# Mutating a minibinder against a mycobacterial DUF4189 protein

A tryptophan on a β-strand was the landmark of the binding site on the target, a DUF4189 domain-containing protein from Mycobacterium. A 70-residue minibinder was mutated in successive rounds, and each variant was compared with the incumbent, the best design so far. Every structure and outcome described here was computed, and none was measured.

Target sequence: MPLHSAEAHTHKPVAHADQGSIAVVRPVPPSTRYGAIAVADNGAIGKAWRHRSRTDADQAALRQCGSPGCKVVSRFIGCGAVAHDGSVYHGGIGSTRPAAEQNAMTRLGGGWIVTWACN

Starting binder: MAEEFIYYIARLARAYRDPRLSGRDRAEVSRLMTELQEAKDEYEDDPSSRRRQRKAERVFRKVRRFLRRI

Predicted complex (target, then binder):
């Protein structure tokens, strides 16, 4: 159940920044967050989002997936998705959920979406 | 409600693999399955939510209607 090392689900790439220096208040810069989705042939799925590094996201997704055959199929900084047709999985990515889902479906050539996540 | 998700996912997967299914109906299976998987994930995240229960029921009705037609 406790699968998230990241904070709450968010679909906005917002950084909450440090204080500015001396006399200037600086805008909050965006920060890059990384996400990943892993799947196994037996149907196991793991998802991670809002991680500070690619490695952390991949490992969190693999840990949640929890099966020896788990492989990361989507690595994203916006959104990721996974499509399945009953036999094979394909991952997709995009700047929005619909874009990631369409990318996954196009790469697979059909099927349906089984999961998605956004940073 | 968990039994209904299992039943309808299995039925739609079987339909998707049927070589006699038309391309239009295969595309409809894809759309319905995507809706069904999403409703299942939302329901499992909070099974007591009336909103999520109603969404699941709407999807079940869409799936039943489709399955009766094909």
């Amino acid at each position: 159940m406790p699968l998230h090392s990241a904070e709450a689900h968010t679909h906005k790439p917002v950084a909450h920044a440090d204080q500015g220096s001396i006399a200037v208040v600086r805008p909050v810069p965006p920060s890059t967050r990384y996400g990943a989705i892993a799947v196994a042939d037996n149907g196991a799925i793991g998802k991670a989002w809002r991680h500070r590094s690619r490695t952390d996201a991949d490992q969190a997704a693999l840990r949640q997936c929890g099966s020896p055959g788990c492989k990361v199929v989507s690595r994203f900084i916006g959104c990721g998705a996974v499509a399945h047709d009953g036999s094979v999985y394909h991952g997709g990515i995009g700047s929005t959920r619909p874009a990631a889902e369409q990318n996954a479906m196009t790469r697979l050539g059909g099927g349906w979406i089984v999961t998605w996540a956004c940073n | 409600m968990a039994e209904e998700f299992i039943y309808y996912i299995a039925r739609l997967a079987r339909a998707y693999r049927d070589p006699r299914l038309s391309g239009r109906d295969r595309a409809e299976v894809s759309r319905l399955m995507t809706e069904l998987q999403e409703a299942k994930d939302e329901y499992e995240d909070d099974p007591s939510s009336r909103r999520r229960q109603r969404k699941a029921e709407r999807v079940f009705r869409k799936v039943r209607r489709f399955l009766r037609r094909i």

The target's tryptophan, W112, shared its strand with I113 and V114, near loop residues D85, G110 and G111 and helical R97. The starting binder met this surface with Y16 from helix 1 and S30, M33, T34 and E38 from helix 2.

## Round 1: Y16H

Y16H was predicted to bind worse. Binder Y16 had rested against target D85, G111 and W112 and hydrogen-bonded to the G111 backbone. With histidine, the binder could not be placed reliably, perhaps because the shorter side chain could not span the same distance.

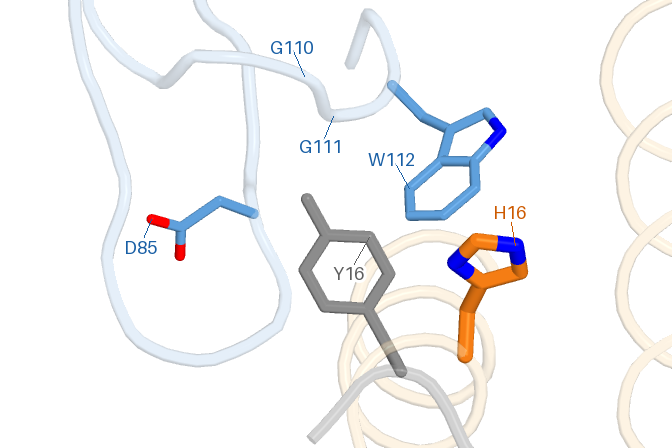
Y16H beside target D85, G110, G111 and W112, with the old side chain gray, the new one orange and target residues blue. Only one of the repeated predictions is pictured each time, with dashes for its possible hydrogen bonds; the discussion ignores those that don't recur across predictions.

## Round 2: S30A/T34S

S30A/T34S came out behind in the prediction. Binder S30 and T34 had hydrogen-bonded to the target backbone at G111 and I113, respectively. The variant lacked one hydroxyl and one methyl group and had no dependable binding mode, but neither loss was tested alone.

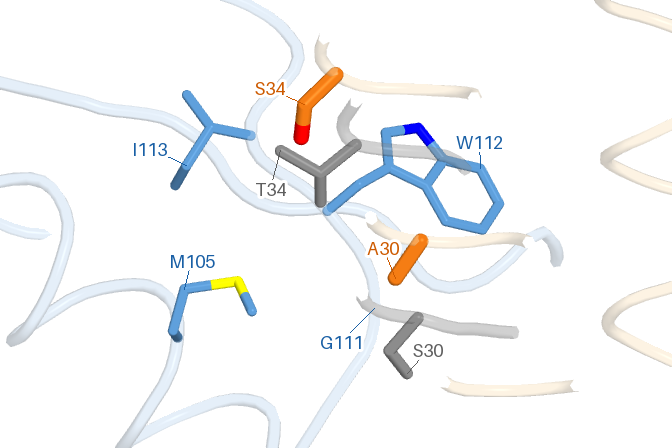
S30A/T34S near target G111, W112 and I113.

## Round 3: R17I

R17I was computed to be unfavorable. The binder's position became uncertain, although its R17, in helix 1, had made no persistent contact with the target. The contacts did not explain this result.

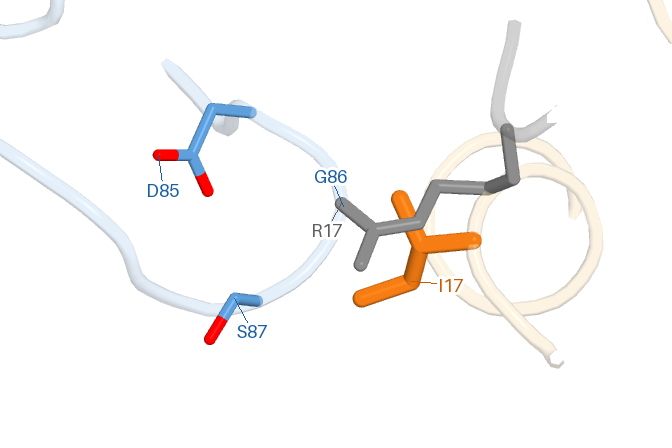
R17I near target D85, G86 and S87.

## Round 4: Y16K/M33D

Y16K/M33D was predicted to be harmful. Binder Y16 and M33 had both lain against target W112, and no reliable complex emerged with charged residues in their place. The loss of nonpolar surface was a plausible cause, though the two effects could not be separated.

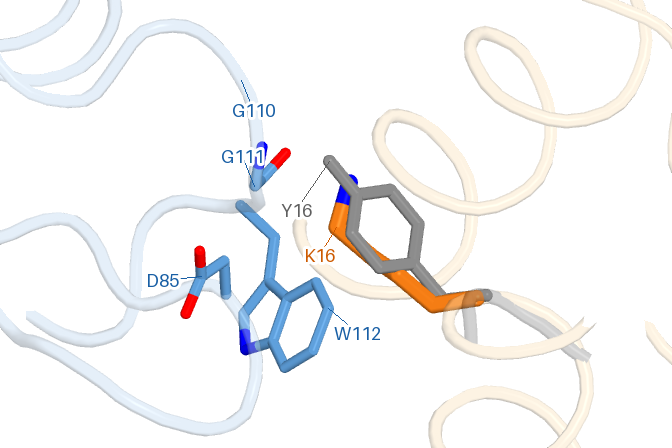
Y16K, laid onto the incumbent's pose, near target D85, G111 and W112.

## Round 5: T34V

The prediction put T34V behind the incumbent, leaving the binding mode unresolved. Valine kept the shape of the binder's threonine but lacked its hydroxyl, which suggested that the hydrogen bond to the backbone of target I113 mattered.

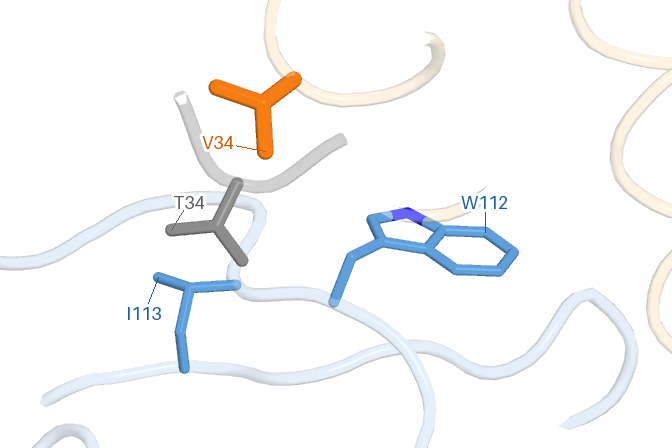
T34V beside target W112 and I113.

## Round 6: D41K

D41K was predicted to bind worse and gave no trustworthy placement. Binder D41, in helix 2, had only grazed target V114 and T115. A lysine there may have been repelled by the target's nearby K47.

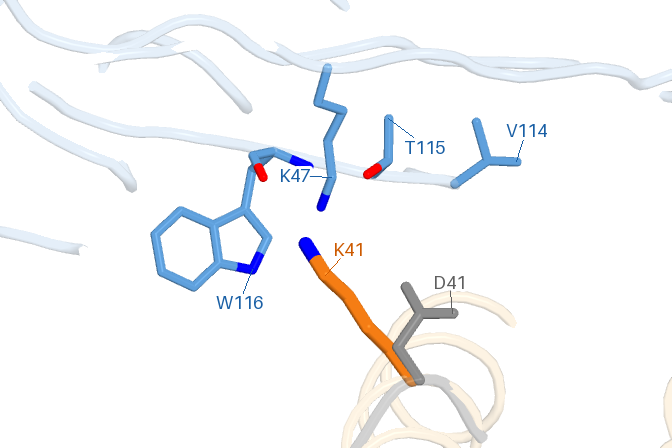
D41K, laid onto the incumbent's pose, near target K47, V114 and T115.

## Round 7: M33Y

M33Y was computed to be unfavorable. The binder's flexible methionine had fitted against target W112, whereas the tyrosine variant found no convincing arrangement. A broad, rigid ring may have been too bulky for that space.

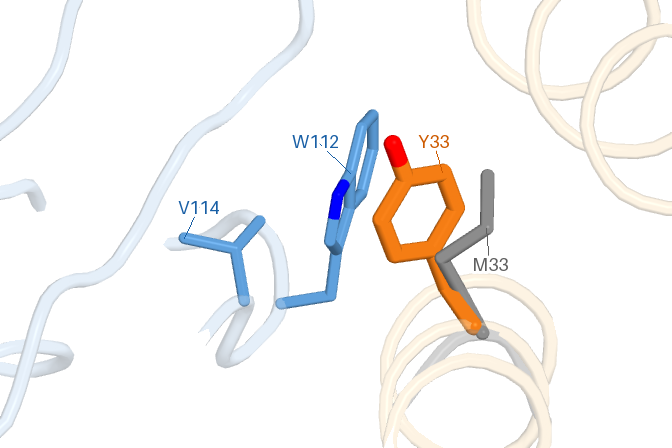
M33Y, laid onto the incumbent's pose, near target W112 and V114.

## Round 8: Q37E

Q37E came out ahead in the prediction and became the incumbent. Binder Q37, in helix 2, had only brushed target W112, I113 and V114. The glutamate settled against V114, while binder Y16 lost its contact with target D85. The firmer contact may have helped, though it was unclear why an added charge would produce it.

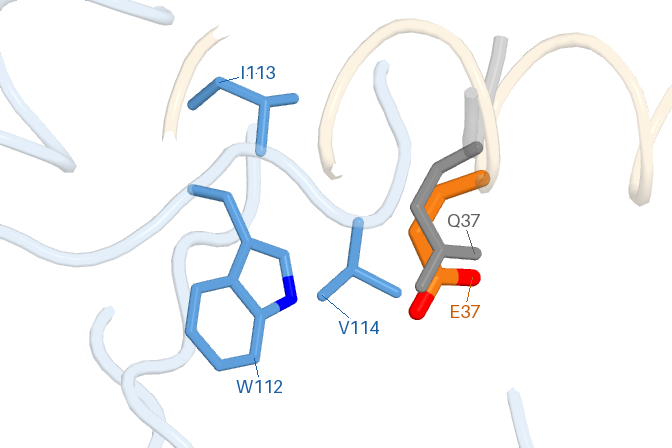
Q37E beside target W112, I113 and V114.

## Round 9: E37Y

E37Y was predicted to bind far better and was carried forward. Where the binder's glutamate had leaned on target V114 alone, tyrosine lay against both W112 and V114. These side chains project from the same face of the strand, and an aromatic ring probably covered their nonpolar surface more fully.

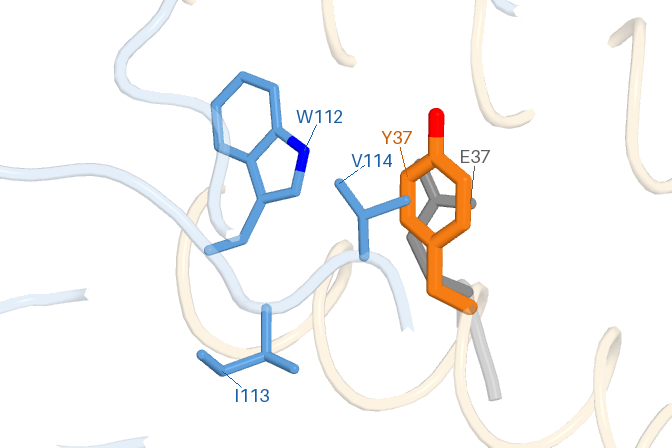
E37Y beside target W112, I113 and V114.

## Round 10: M33I/Y37F

M33I/Y37F fell far behind the new incumbent in the prediction. Both binder positions had contacted target W112, with Y37 also covering V114, and the variant could not be positioned with confidence. Branching at 33, loss of the hydroxyl at 37, or both could have been responsible.

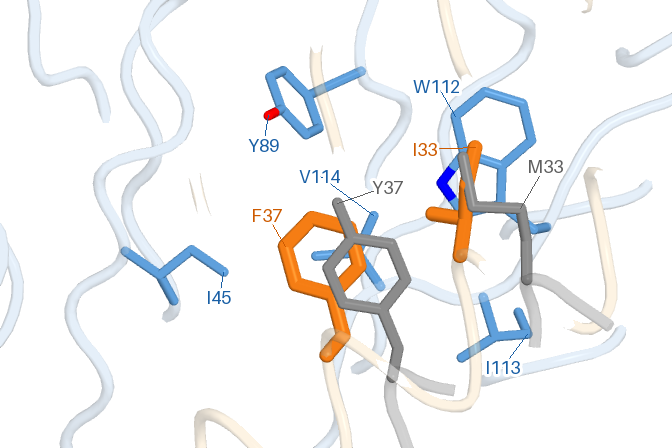
M33I/Y37F near target W112, I113 and V114.

## Round 11: Y37D/E38A

Y37D/E38A was computed to be strongly unfavorable, with no well-defined complex. The pair removed the binder's ring over target W112 and V114, along with the carboxylate that had formed a salt bridge with target R97. The cost of each was not isolated.

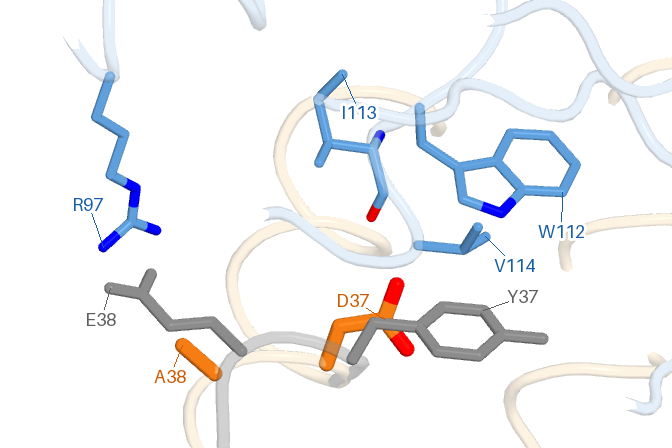
Y37D/E38A near target R97, W112 and V114.

## Round 12: M33T

M33T was predicted to be very harmful, and the binder's placement became unreliable. Threonine, being short, branched and partly polar, probably could not reproduce the contact between the binder's methionine and target W112.

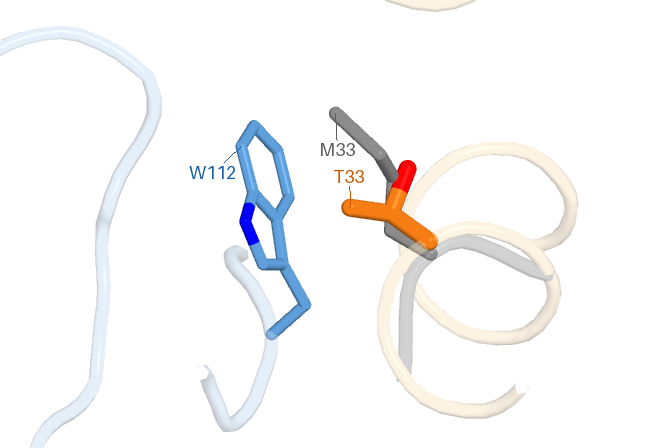
M33T, laid onto the incumbent's pose, near target W112.

## Round 13: Y16L/S30K

Y16L/S30K was predicted to bind much worse. Binder Y16 and S30 had each hydrogen-bonded to the backbone of target G111, and Y16 had also touched W112. No credible binding mode remained without the two hydroxyls, although the lost ring or the added bulk of lysine could also have contributed.

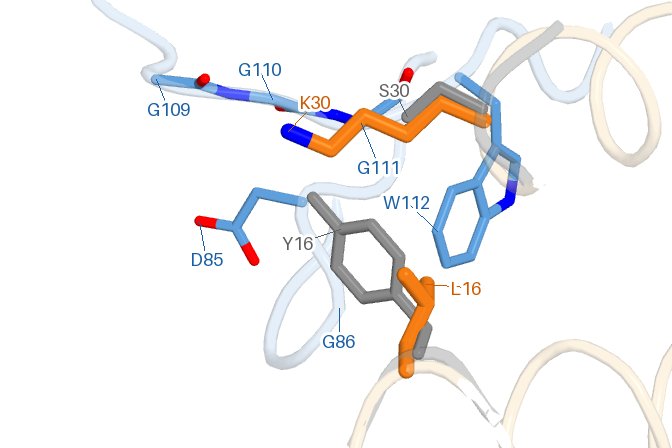
Y16L/S30K, laid onto the incumbent's pose, near target G110, G111 and W112.

## Round 14: M33V

M33V came out far behind in the prediction. Valine still touched target W112, but the binder shifted. In helix 1, A13 gained contact with target W112, Y16 returned to target D85, and R17 hydrogen-bonded to the backbone of target G86. In helix 2, T34 lost its hydrogen bond to target I113, and D41 lost a salt bridge that it made with target K47 in the incumbent. The shorter side chain apparently kept its contact at the expense of the surrounding fit.

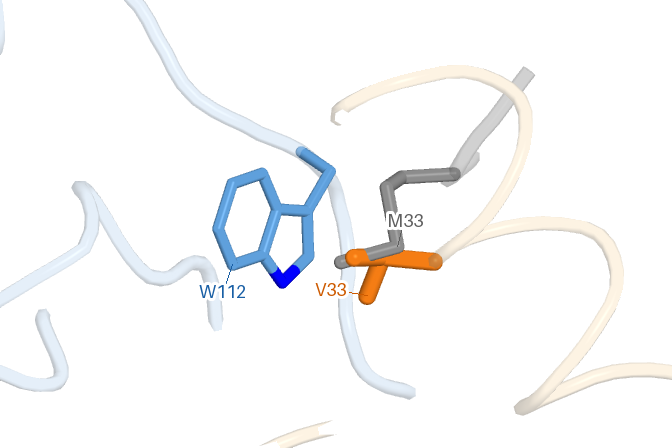
M33V beside target W112.

## Round 15: M33F/E38R

M33F/E38R was computed to be highly unfavorable and left the complex poorly defined. It put a rigid ring where the binder's methionine had met target W112, and a positive charge where its glutamate had paired with target R97. Crowding and repulsion were both plausible.

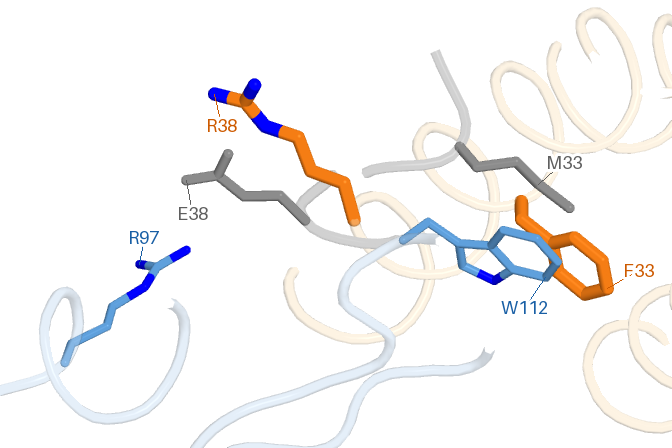
M33F/E38R near target R97 and W112.

## Round 16: Y37R/E38K

The prediction placed Y37R/E38K far behind, without a dependable orientation for the binder. Two positive side chains replaced the ring on target W112 and V114 and the acidic partner of target R97. Either the lost interactions or repulsion from R97 could have accounted for the result.

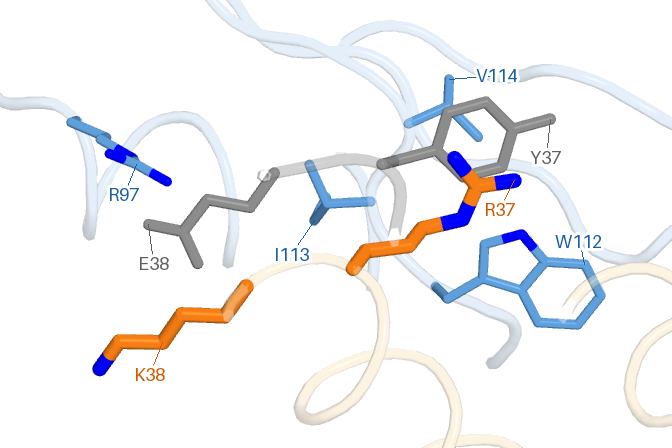
Y37R/E38K near target R97, W112 and V114.

## Round 17: M33E

M33E was predicted to bind far worse, and no reliable placement was found. Glutamate approached the length of the binder's methionine, but its carboxylate was probably ill suited to burial against target W112.

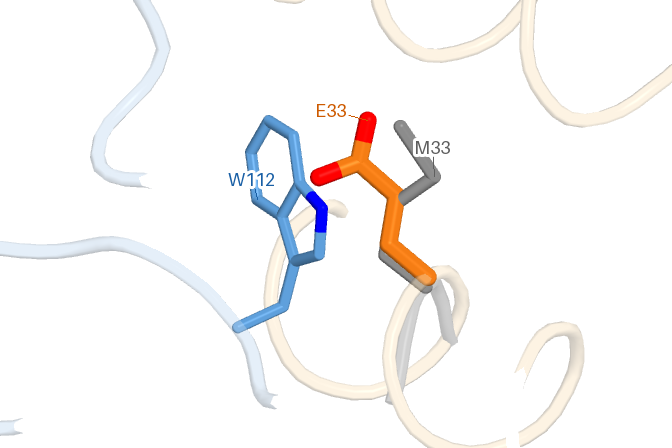
M33E, laid onto the incumbent's pose, near target W112.

## Round 18: D41G/D45E

D41G/D45E was predicted to be helpful and replaced the incumbent. Glycine gave up binder D41's salt bridge with target K47 and hydrogen bond to target T115, and made no lasting contact of its own. Binder position 45, also in helix 2, had no steady target contact before or after. The contacts did not explain the gain, and neither mutation could be credited alone.

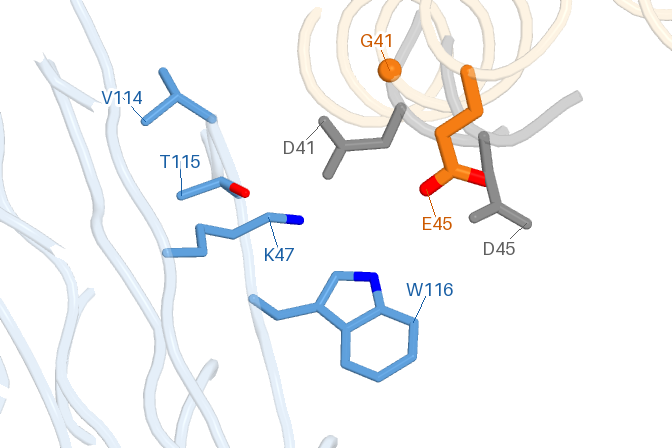
D41G/D45E near target K47, V114, T115 and W116.

## The final design

The best design overall carried Q37Y/D41G/D45E relative to the start. It was predicted to bind far better than the starting binder, with a confidently modelled interface.

Final binder: MAEEFIYYIARLARAYRDPRLSGRDRAEVSRLMTELYEAKGEYEEDPSSRRRQRKAERVFRKVRRFLRRI

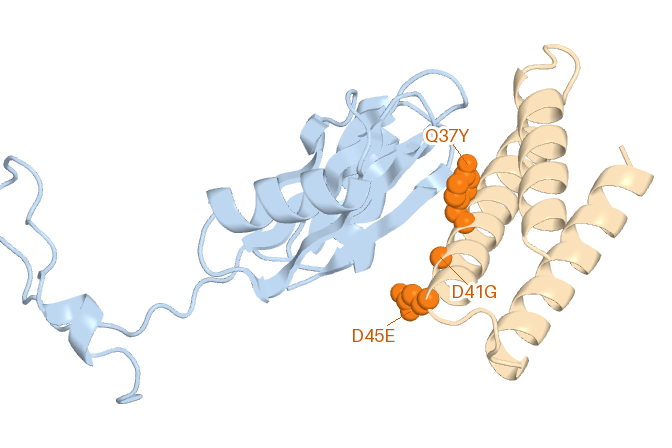
The whole final complex, with the target pale blue, the binder pale orange and the side chains that differ from the start as orange spheres.

## What the target wants from a binder

The predictions favored nonpolar cover for target W112, supplied by binder Y16, M33 and Y37. Tyrosine at 37, spanning target W112 and V114, gave the largest computed gain. Position 33 appeared to need a long, flexible, uncharged side chain, since tyrosine, threonine, valine and glutamate each came out behind methionine as single mutations.

Around this patch, the models favored hydroxyl groups directed at the target backbone, with binder Y16 and S30 bonding to G111 and binder T34 both bonding to and resting against I113. They also retained acidic E38 opposite target R97. The evidence for Y16 and T34 included single mutations, whereas S30 and E38 were changed only in pairs.

The predictions argued against charge at binder position 33, loss of the hydroxyl at 34, isoleucine at 17 and lysine at 41, and less directly against positive charge at 37 and 38. The salt bridge to target K47 appeared dispensable, at least when D41G was combined with D45E.